The target is a haloacid dehalogenase from Lachnospiraceae.

Target sequence: MIKLIASDIDGTLLPEGTAQINPEIFQVIRKLKEKEILFAAASGRHYTSMSKLFEPVKNDIIFITENGAYVCCRGYDMLEQVVEWELVCQWVREVRQIPGASFTLDTKEGFYTESSDPEFLSLVRDGYRSRITVEEDVLAVRRRINKMAVYRKENIREVAELLIPRWESRLHCAVSGDIWVDFMNLDTNKGNAIRSIQKILKISPDETMVFGDNHNDLEMIRSATESYAVGNAADAVKKAAKYVADTNVNDGVLKVLRTLLD

Starting nanobody, numbered sequentially along the chain: EVQLVESGGGVVQPGGSLRLSCAASGFLIIMDDMYWYRQAAGIERELIATITDDGKPNYVDSVKGRFTISRDNSENTMYLQMNSLRAEDTGLYYCARADPLFGDPDYWGQGTLVTVSS

This is the structural model for those sequences.
């Protein structure tokens, strides 16, 4: 019997180029909760972005945020990965030297940066609908940092080639689309977040259902027996998952979730 | 399966303290109102403390100031800290989850026995 459902957002629940989740899923989530089935939204996004997407049900679901670096429910922390402050300091000093790059230090409350670039700030505030604070020196105040990211509009691959070899033995490094590289604790991923939630709930992989589309979902796919790749997923994800659902534009996740309500 | 398991009961002298635990599985305690009840011999179970889903505690007059309800979200566990125990606190202590629609308990633990005796 399924007791936990987790789904990736971008590329899985939310087709690229769209800003709103199919509102029928909110009704389904509530009905699943009445059956003692919890829903978790899993994403690289910050909580403030995710909570806006799920506003109608934000108090009824688990948020796996920042690729598993911060997990919360009803505003209460469930899990928090914090990057060692000395690593944050070293990382910031290195990124400051990269021409054209901006960065974020991600906390539970929002993002911190040193960049005043209007395009960058608009992307975060308006595009991702997230809070970002510009500071002269982010290292002047010690904060609990869940994830760090580098942004560069042009040639993020060059930034990745520079930074990843230097950092990959100490931090989990991942290119995130065309303009971001993320840095977080080595054991931070969506799958480990699911396993921690399973431990808290005292439920098994056999009682867990998951949905994903891309390589950063493979650990999550492996955390559950009832694993789904959406029809538009990367081949590796389809191969790793037990099932292949319809594509995201055809509401593949929602179609599967409806079958649990019969 | 939704389950609640109480522990921490025992024998204690008047004026002593005990901390009861209620471990939840199959649901998150932070999503529901949670209750502590007690039952003395020959008496119906009585509600003694509540904690709402947003963390607000409430107590009946007979335990107010002596008992403290709290939660540990990372362990999915609710607690009842019982101080200044009296003989009349003797009984079987149960935790319960509130039905989200009706407010009446829909799931109960098996209970843990507290005996206050000299």
């Amino acid at each position: 019997m399924i007791k936990l459902i987790a789904s990736d957002i971008d590329g899985t629940l939310l087709p690229e180029g769209t800003a709103q989740i199919n509102p029928e899923i909110f009704q389904v989530i509530r009905k699943l909760k009445e059956k003692e089935i919890l829903f978790a939204a899993a994403s690289g996004r910050h909580y403030t972005s995710m909570s806006k997407l799920f506003e109608p049900v934000k108090n009824d679901i688990i948020f796996i945020t920042e690729n598993g670096a911060y997990v919360c429910c009803r505003g209460y922390d469930m899990l928090e990965q914090v990057v060692e402050w000395e690593l944050v300091c070293q990382w910031v000093r290195e990124v400051r030297q990269i021409p054209g790059a901006s960065f974020t230090l991600d906390t539970k409350e929002g993002f911190y940066t040193e960049s005043s670039d209007p395009e960058f700030l608009s992307l975060v505030r308006d595009g991702y609908r997230s809070r970002i604070t510009v500071e002269e020196d982010v290292l002047a105040v010690r904060r609990r940092i869940n994830k760090m990211a580098v942004y560069r509009k042009e040639n993020i691959r060059e930034v990745a080639e520079l930074l990843i070899p230097r950092w990959e033995s100490r931090l989990h490094c991942a290119v995130s689309g065309d303009i971001w590289v993320d840095f977080m604790n080595l054991d931070t991923n969506k799958g480990n977040a699911i396993r921690s939630i399973q431990k808290i709930l005292k439920i098994s992989p056999d009682e867990t259902m998951v949905f994903g589309d891309n390589h950063n979902d493979l650990e999550m796919i492996r955390s559950a027996t009832e694993s789904y790749a959406v029809g538009n997923a990367a081949d590796a994800v389809k191969k790793a998952a037990k099932y292949v659902a319809d594509t995201n534009v055809n509401d593949g996740v929602l179609k599967v979730l409806r079958t649990l309500l019969d | 399966e939704v389950q609640l398991v109480e522990s921490g009961g025992g024998v204690v002298q008047p004026g002593g303290s005990l901390r009861l635990s209620c471990a939840a599985s199959g649901f998150l305690i932070i999503m529901d109102d949670m209750y502590w009840y007690r039952q003395a011999a020959g008496i119906e179970r009585e509600l003694i403390a509540t904690i709402t889903d947003d963390g607000k505690p409430n107590y009946v007059d007979s335990v107010k100031g002596r008992f403290t309800i709290s939660r540990d979200n990372s362990e999915n566990t609710m607690y009842l800290q019982m101080n200044s125990l009296r003989a009349e606190d003797t009984g079987l202590y149960y935790c319960a989850r509130a039905d989200p629609l009706f407010g009446d308990p829909d799931y109960w633990g098996q209970g843990t026995l507290v005996t206050v005796s000299s």

All structures and binding outcomes here come from computational predictions, and none has been checked by experiment.

The first trial is G26K, in the binder's CDR1, and predicted binding is stronger. Gly26 offers only a backbone hydrogen bond to the backbone of target Leu201. Lysine keeps that bond, adds another to the backbone of target Lys202 and forms a salt bridge with target Glu207. Elsewhere, binder Asn73 comes to rest against target Tyr76, while binder Ala24 loses its hydrogen bond to Lys202 and binder Leu28 loses contact with target Leu38. The likely source of the gain is a long, positive side chain reaching an acidic loop residue that glycine cannot. The G26K design becomes the template.

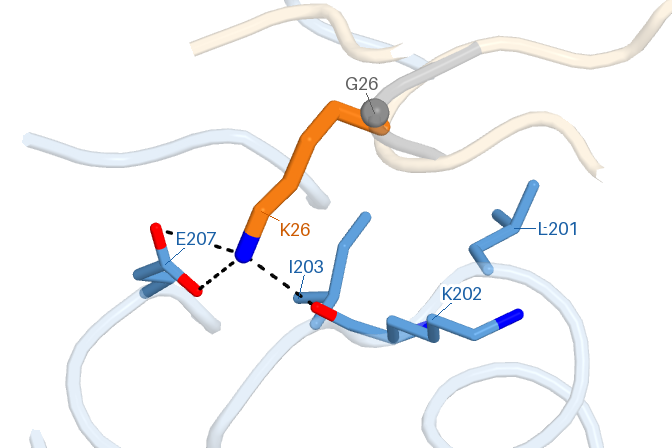
G26K, with the old side chain in gray, the new one in orange and target Leu201, Lys202, Ile203 and Glu207 in blue. Only one of the repeated predictions is pictured each time, with dashes for its possible hydrogen bonds; the text follows the consensus of the predictions, so the two can differ.

Next comes Y107F in CDR3, which leaves predicted binding essentially unchanged. Tyr107 only grazes target Glu36, and phenylalanine does the same. The two differ by a hydroxyl group, which apparently contributes little here. The template keeps Tyr107.

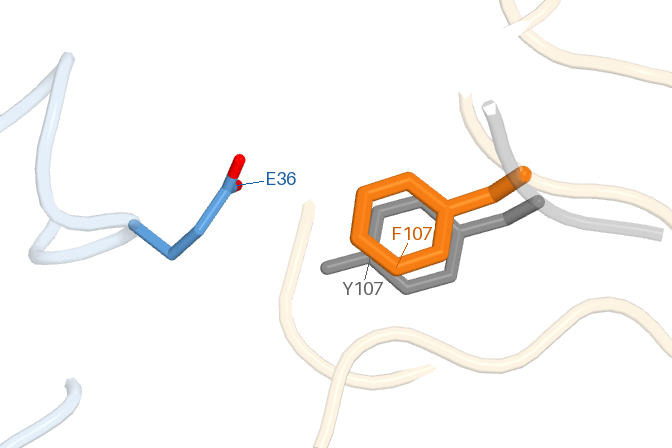
Y107F beside target Glu36.

The CDR1 replacement I30V also makes no appreciable difference to predicted binding. Both residues lie against target Cys73 and Tyr76 and make a backbone hydrogen bond to target Arg74, although the variant loses the contact between binder Asn73 and Tyr76. Valine is a shorter version of the same branched, hydrophobic shape, and that seems sufficient for this patch. With nothing gained, Ile30 stays.

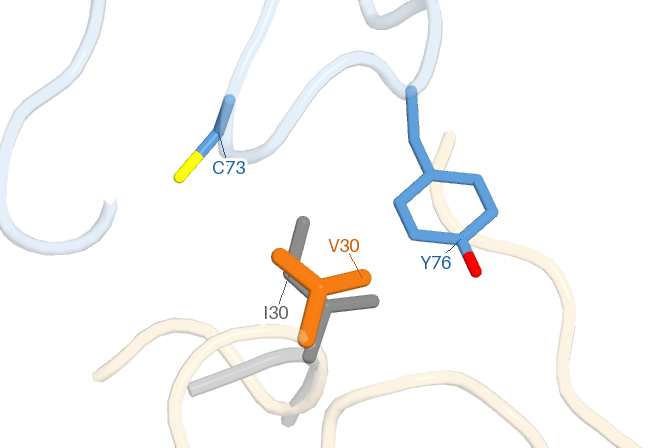
I30V with target Cys73 and Tyr76.

One position along, M31W is predicted to impair binding severely. In the template, Met31 nestles among target Leu38, Asp60, Ile61 and Cys73. With tryptophan, the nanobody cannot be placed reliably on the target, so there are no new contacts to interpret. A reasonable inference is that a rigid double ring is too bulky for a space that accommodates the slim, flexible methionine. The replacement is dropped.

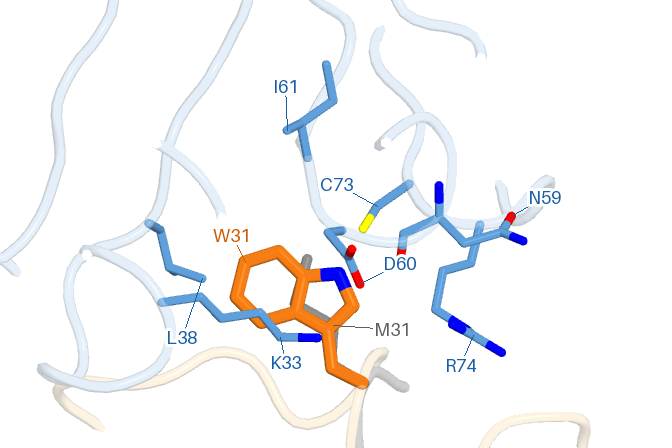
M31W laid onto the template's pose, among target residues including Leu38, Asp60, Ile61 and Cys73.

With P100G in CDR3, predicted binding stays about level. Neither proline nor glycine makes a lasting contact with the target. Glycine should loosen the loop, and in the variant binder Asp106 comes close to the similarly charged target Glu36, but no clear penalty follows. Pro100 remains in the template.

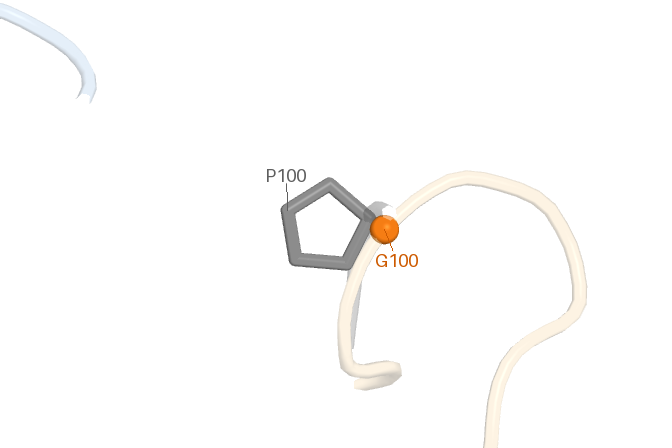
P100G, with no target residue near enough to be drawn.

The next trial, R97E in CDR3, makes predicted binding much weaker. Arg97 forms a salt bridge with target Glu36, whereas the glutamate variant has no dependable binding pose. Reversing the charge removes the attraction and would put two carboxylates near each other, which plausibly accounts for the size of the loss. Arg97 is retained.

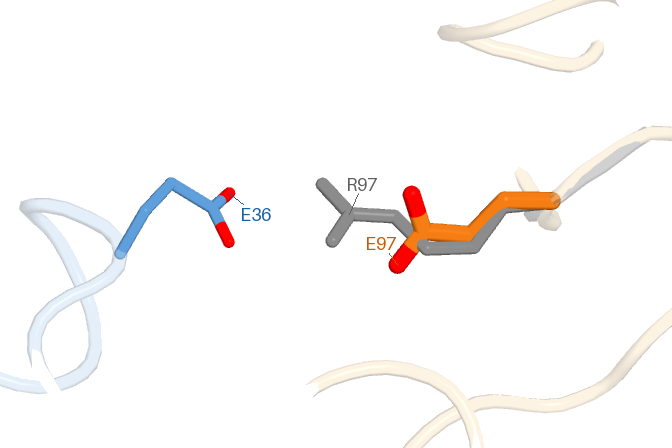
R97E overlaid on the template's pose, next to target Glu36.

Back in CDR1, F27N is predicted to impair binding greatly. Phe27 only brushes target Glu36, Leu38 and Leu201, yet with asparagine the complex has no well-defined arrangement. Such light contacts do not explain so large an effect. One possibility is that the hydrophobic ring supports the shape of CDR1, positioning its neighbours in a way that a small polar side chain cannot. The template keeps its phenylalanine.

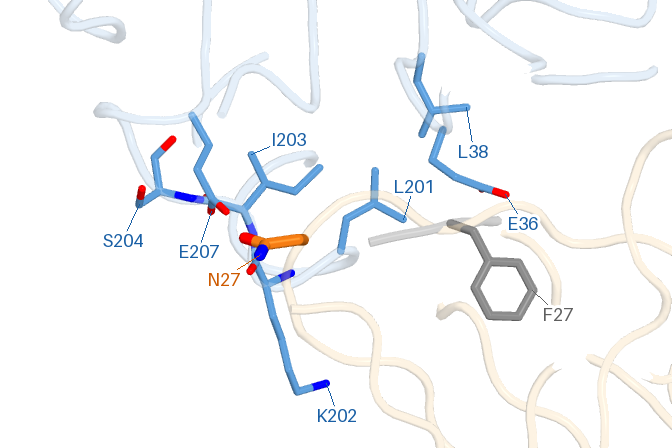
F27N placed on the template's pose, with nearby target residues including Glu36, Leu38 and Leu201.

For M31Q, predicted binding is weaker. Glutamine still touches target Cys73, and it adds a contact with Arg74 and a hydrogen bond to the backbone of Asp60. However, it gives up methionine's packing against target Leu38 and Ile61. Since the two side chains are similar in length and flexibility, the result suggests that this site needs hydrophobic character, and that a new hydrogen bond does not make up for losing it. Met31 stays.

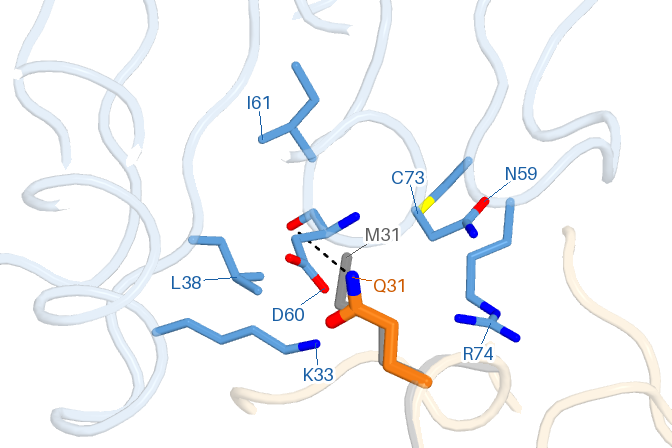
M31Q amid target residues including Leu38, Asp60, Ile61, Cys73 and Arg74.

L28I, also in CDR1, gives far weaker predicted binding. Leu28 sits in a hydrophobic cluster formed by target Ile62, Cys73, Met78 and Leu201, and no trustworthy pose emerges for the isoleucine variant. The two residues have the same atoms, so shape is the probable issue. Isoleucine branches right beside the backbone, which could spoil the fit or strain the loop. The replacement is not carried forward.

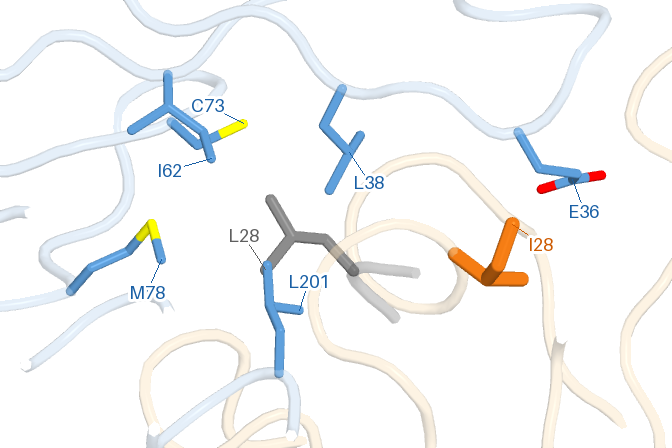
L28I superimposed on the template's pose, with target Glu36, Leu38, Ile62, Cys73, Met78 and Leu201.

In CDR3, Y107R is predicted to improve binding. Where tyrosine hardly reaches target Glu36, arginine forms a salt bridge with it, joining binder Arg97 on the same acidic residue. Taken with the neutral result for phenylalanine, this suggests that the aromatic ring does little at this position and that a positive charge makes better use of it. The template now carries G26K and Y107R.

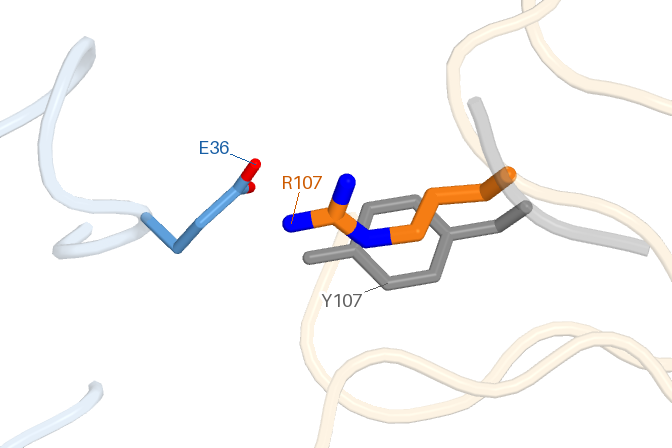
Y107R alongside target Glu36.

Against this template, L28M weakens predicted binding. Here Leu28 contacts target Leu38 as well as Ile62, Cys73, Met78 and Leu201. Methionine holds on to these except for Ile62, and binder Asn76 in the framework also loses contact with target Ile200. As with isoleucine, being hydrophobic and about the right size is apparently not enough, and leucine's forked tip may fill the cluster better than either alternative. Leu28 is kept.

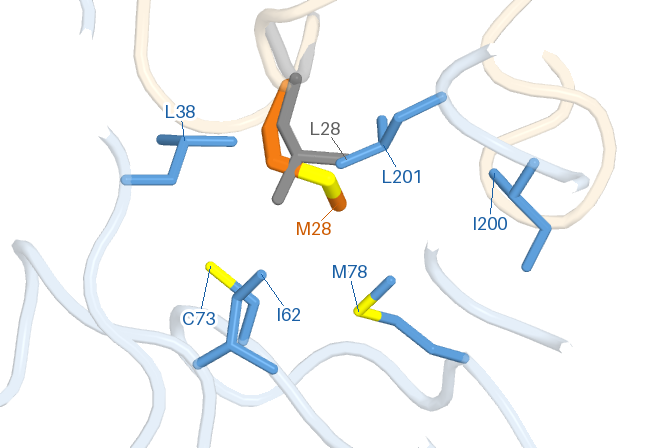
L28M surrounded by target Leu38, Ile62, Cys73, Met78, Ile200 and Leu201.

The trial of D32Y in CDR1 yields stronger predicted binding. Asp32 has no persistent contact with the target, and tyrosine only skims target Glu36, so the contacts alone do not explain the gain. Removing a negative charge near Glu36 may help, or the ring may steady the binder's own loops, but this trial cannot separate those ideas. D32Y joins G26K and Y107R in the template.

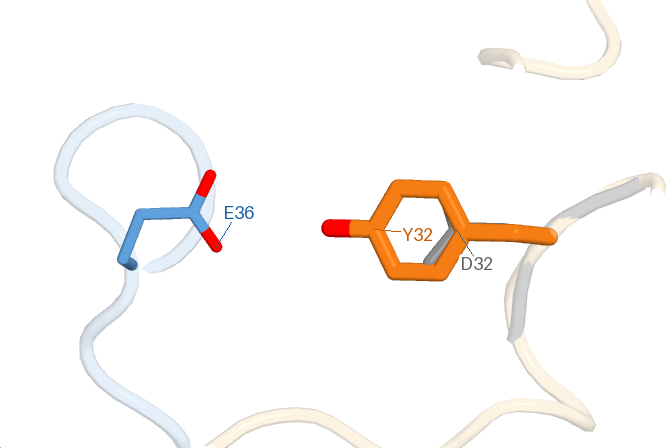
D32Y near target Glu36.

M31L is predicted to impair binding. Leucine preserves methionine's contacts with target Asp60, Cys73 and Arg74 but loses Leu38 and Ile61, and the neighbouring binder Ile30 loses its backbone hydrogen bond to Arg74. Leucine is hydrophobic, but it is shorter and branched, so it probably cannot reach as far into the site. Together with the tryptophan and glutamine results, this points to a need for a side chain that is long, slender and nonpolar all at once. The template is unchanged.

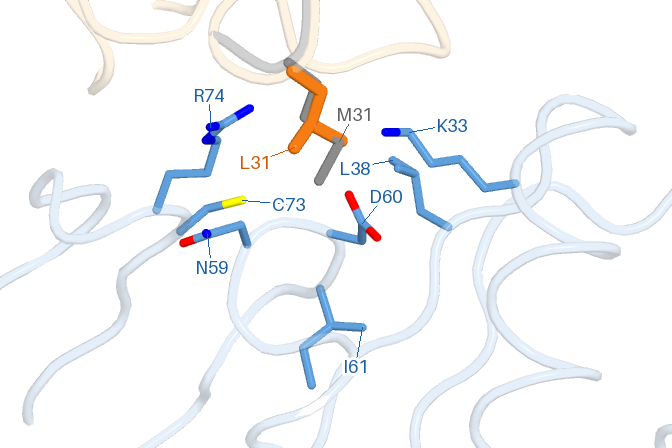
M31L with surrounding target residues including Leu38, Asp60, Ile61, Cys73 and Arg74.

With F27Y, predicted binding is weaker. Phe27 lightly touches target Glu36 and Leu201, and tyrosine does likewise while also grazing Leu38. The clearer changes lie elsewhere: binder Asn76 gains a contact with target Leu201, but binder Val2 parts from target Glu36 and binder Met31 from target Arg74. The added hydroxyl may shift the way CDR1 sits. That would agree with the asparagine result, in which a polar residue is also a poor substitute for the plain ring. Phe27 stays.

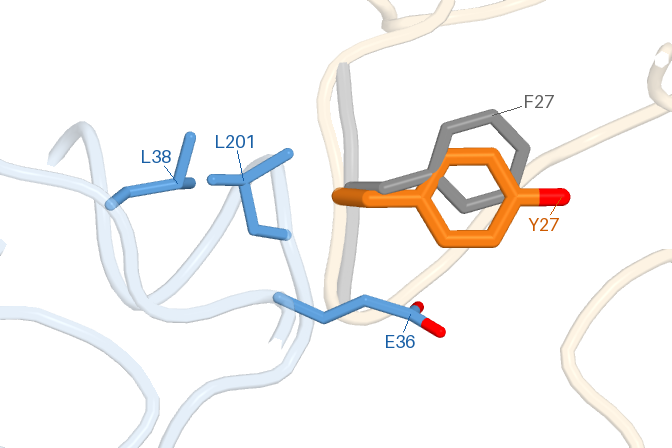
F27Y next to target Glu36, Leu38 and Leu201.

The best design overall combines G26K, D32Y and Y107R, and its predicted binding is much stronger than that of the starting nanobody.

Final sequence: EVQLVESGGGVVQPGGSLRLSCAASKFLIIMYDMYWYRQAAGIERELIATITDDGKPNYVDSVKGRFTISRDNSENTMYLQMNSLRAEDTGLYYCARADPLFGDPDRWGQGTLVTVSS

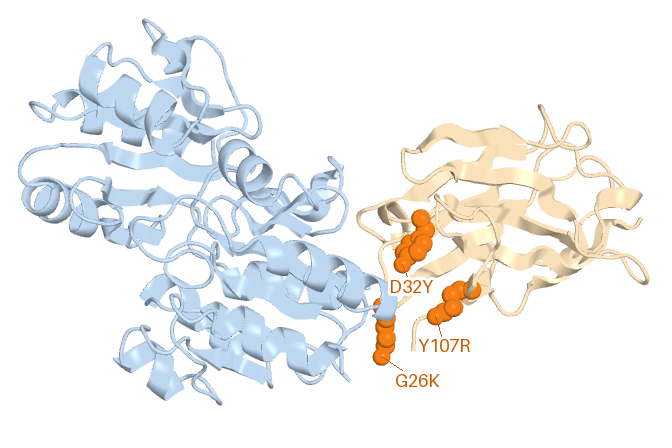
The whole final complex, with the target in pale blue, the binder in pale orange and the side chains changed by G26K, D32Y and Y107R as orange spheres.

For this target, the predictions favor a closely fitted hydrophobic CDR1 flanked by positive charges. On the binder, position 28 does best with leucine, which meets target Leu38, Ile62, Cys73, Met78 and Leu201. Position 31 does best with methionine, which reaches target Leu38 and Ile61. Position 27 favors phenylalanine despite its slight contact, while position 30 accepts either isoleucine or valine against target Cys73 and Tyr76.

Around that core, the predictions favor lysine at binder position 26 to pair with target Glu207, arginines at 97 and 107 to pair with target Glu36, and tyrosine over aspartate at 32. They argue against acidic side chains facing Glu36, polar replacements at 27 or 31, and a bulky ring at 31. Even conservative hydrophobic swaps at 28 and 31 weaken predicted binding, so side-chain shape deserves as much attention there as hydrophobicity.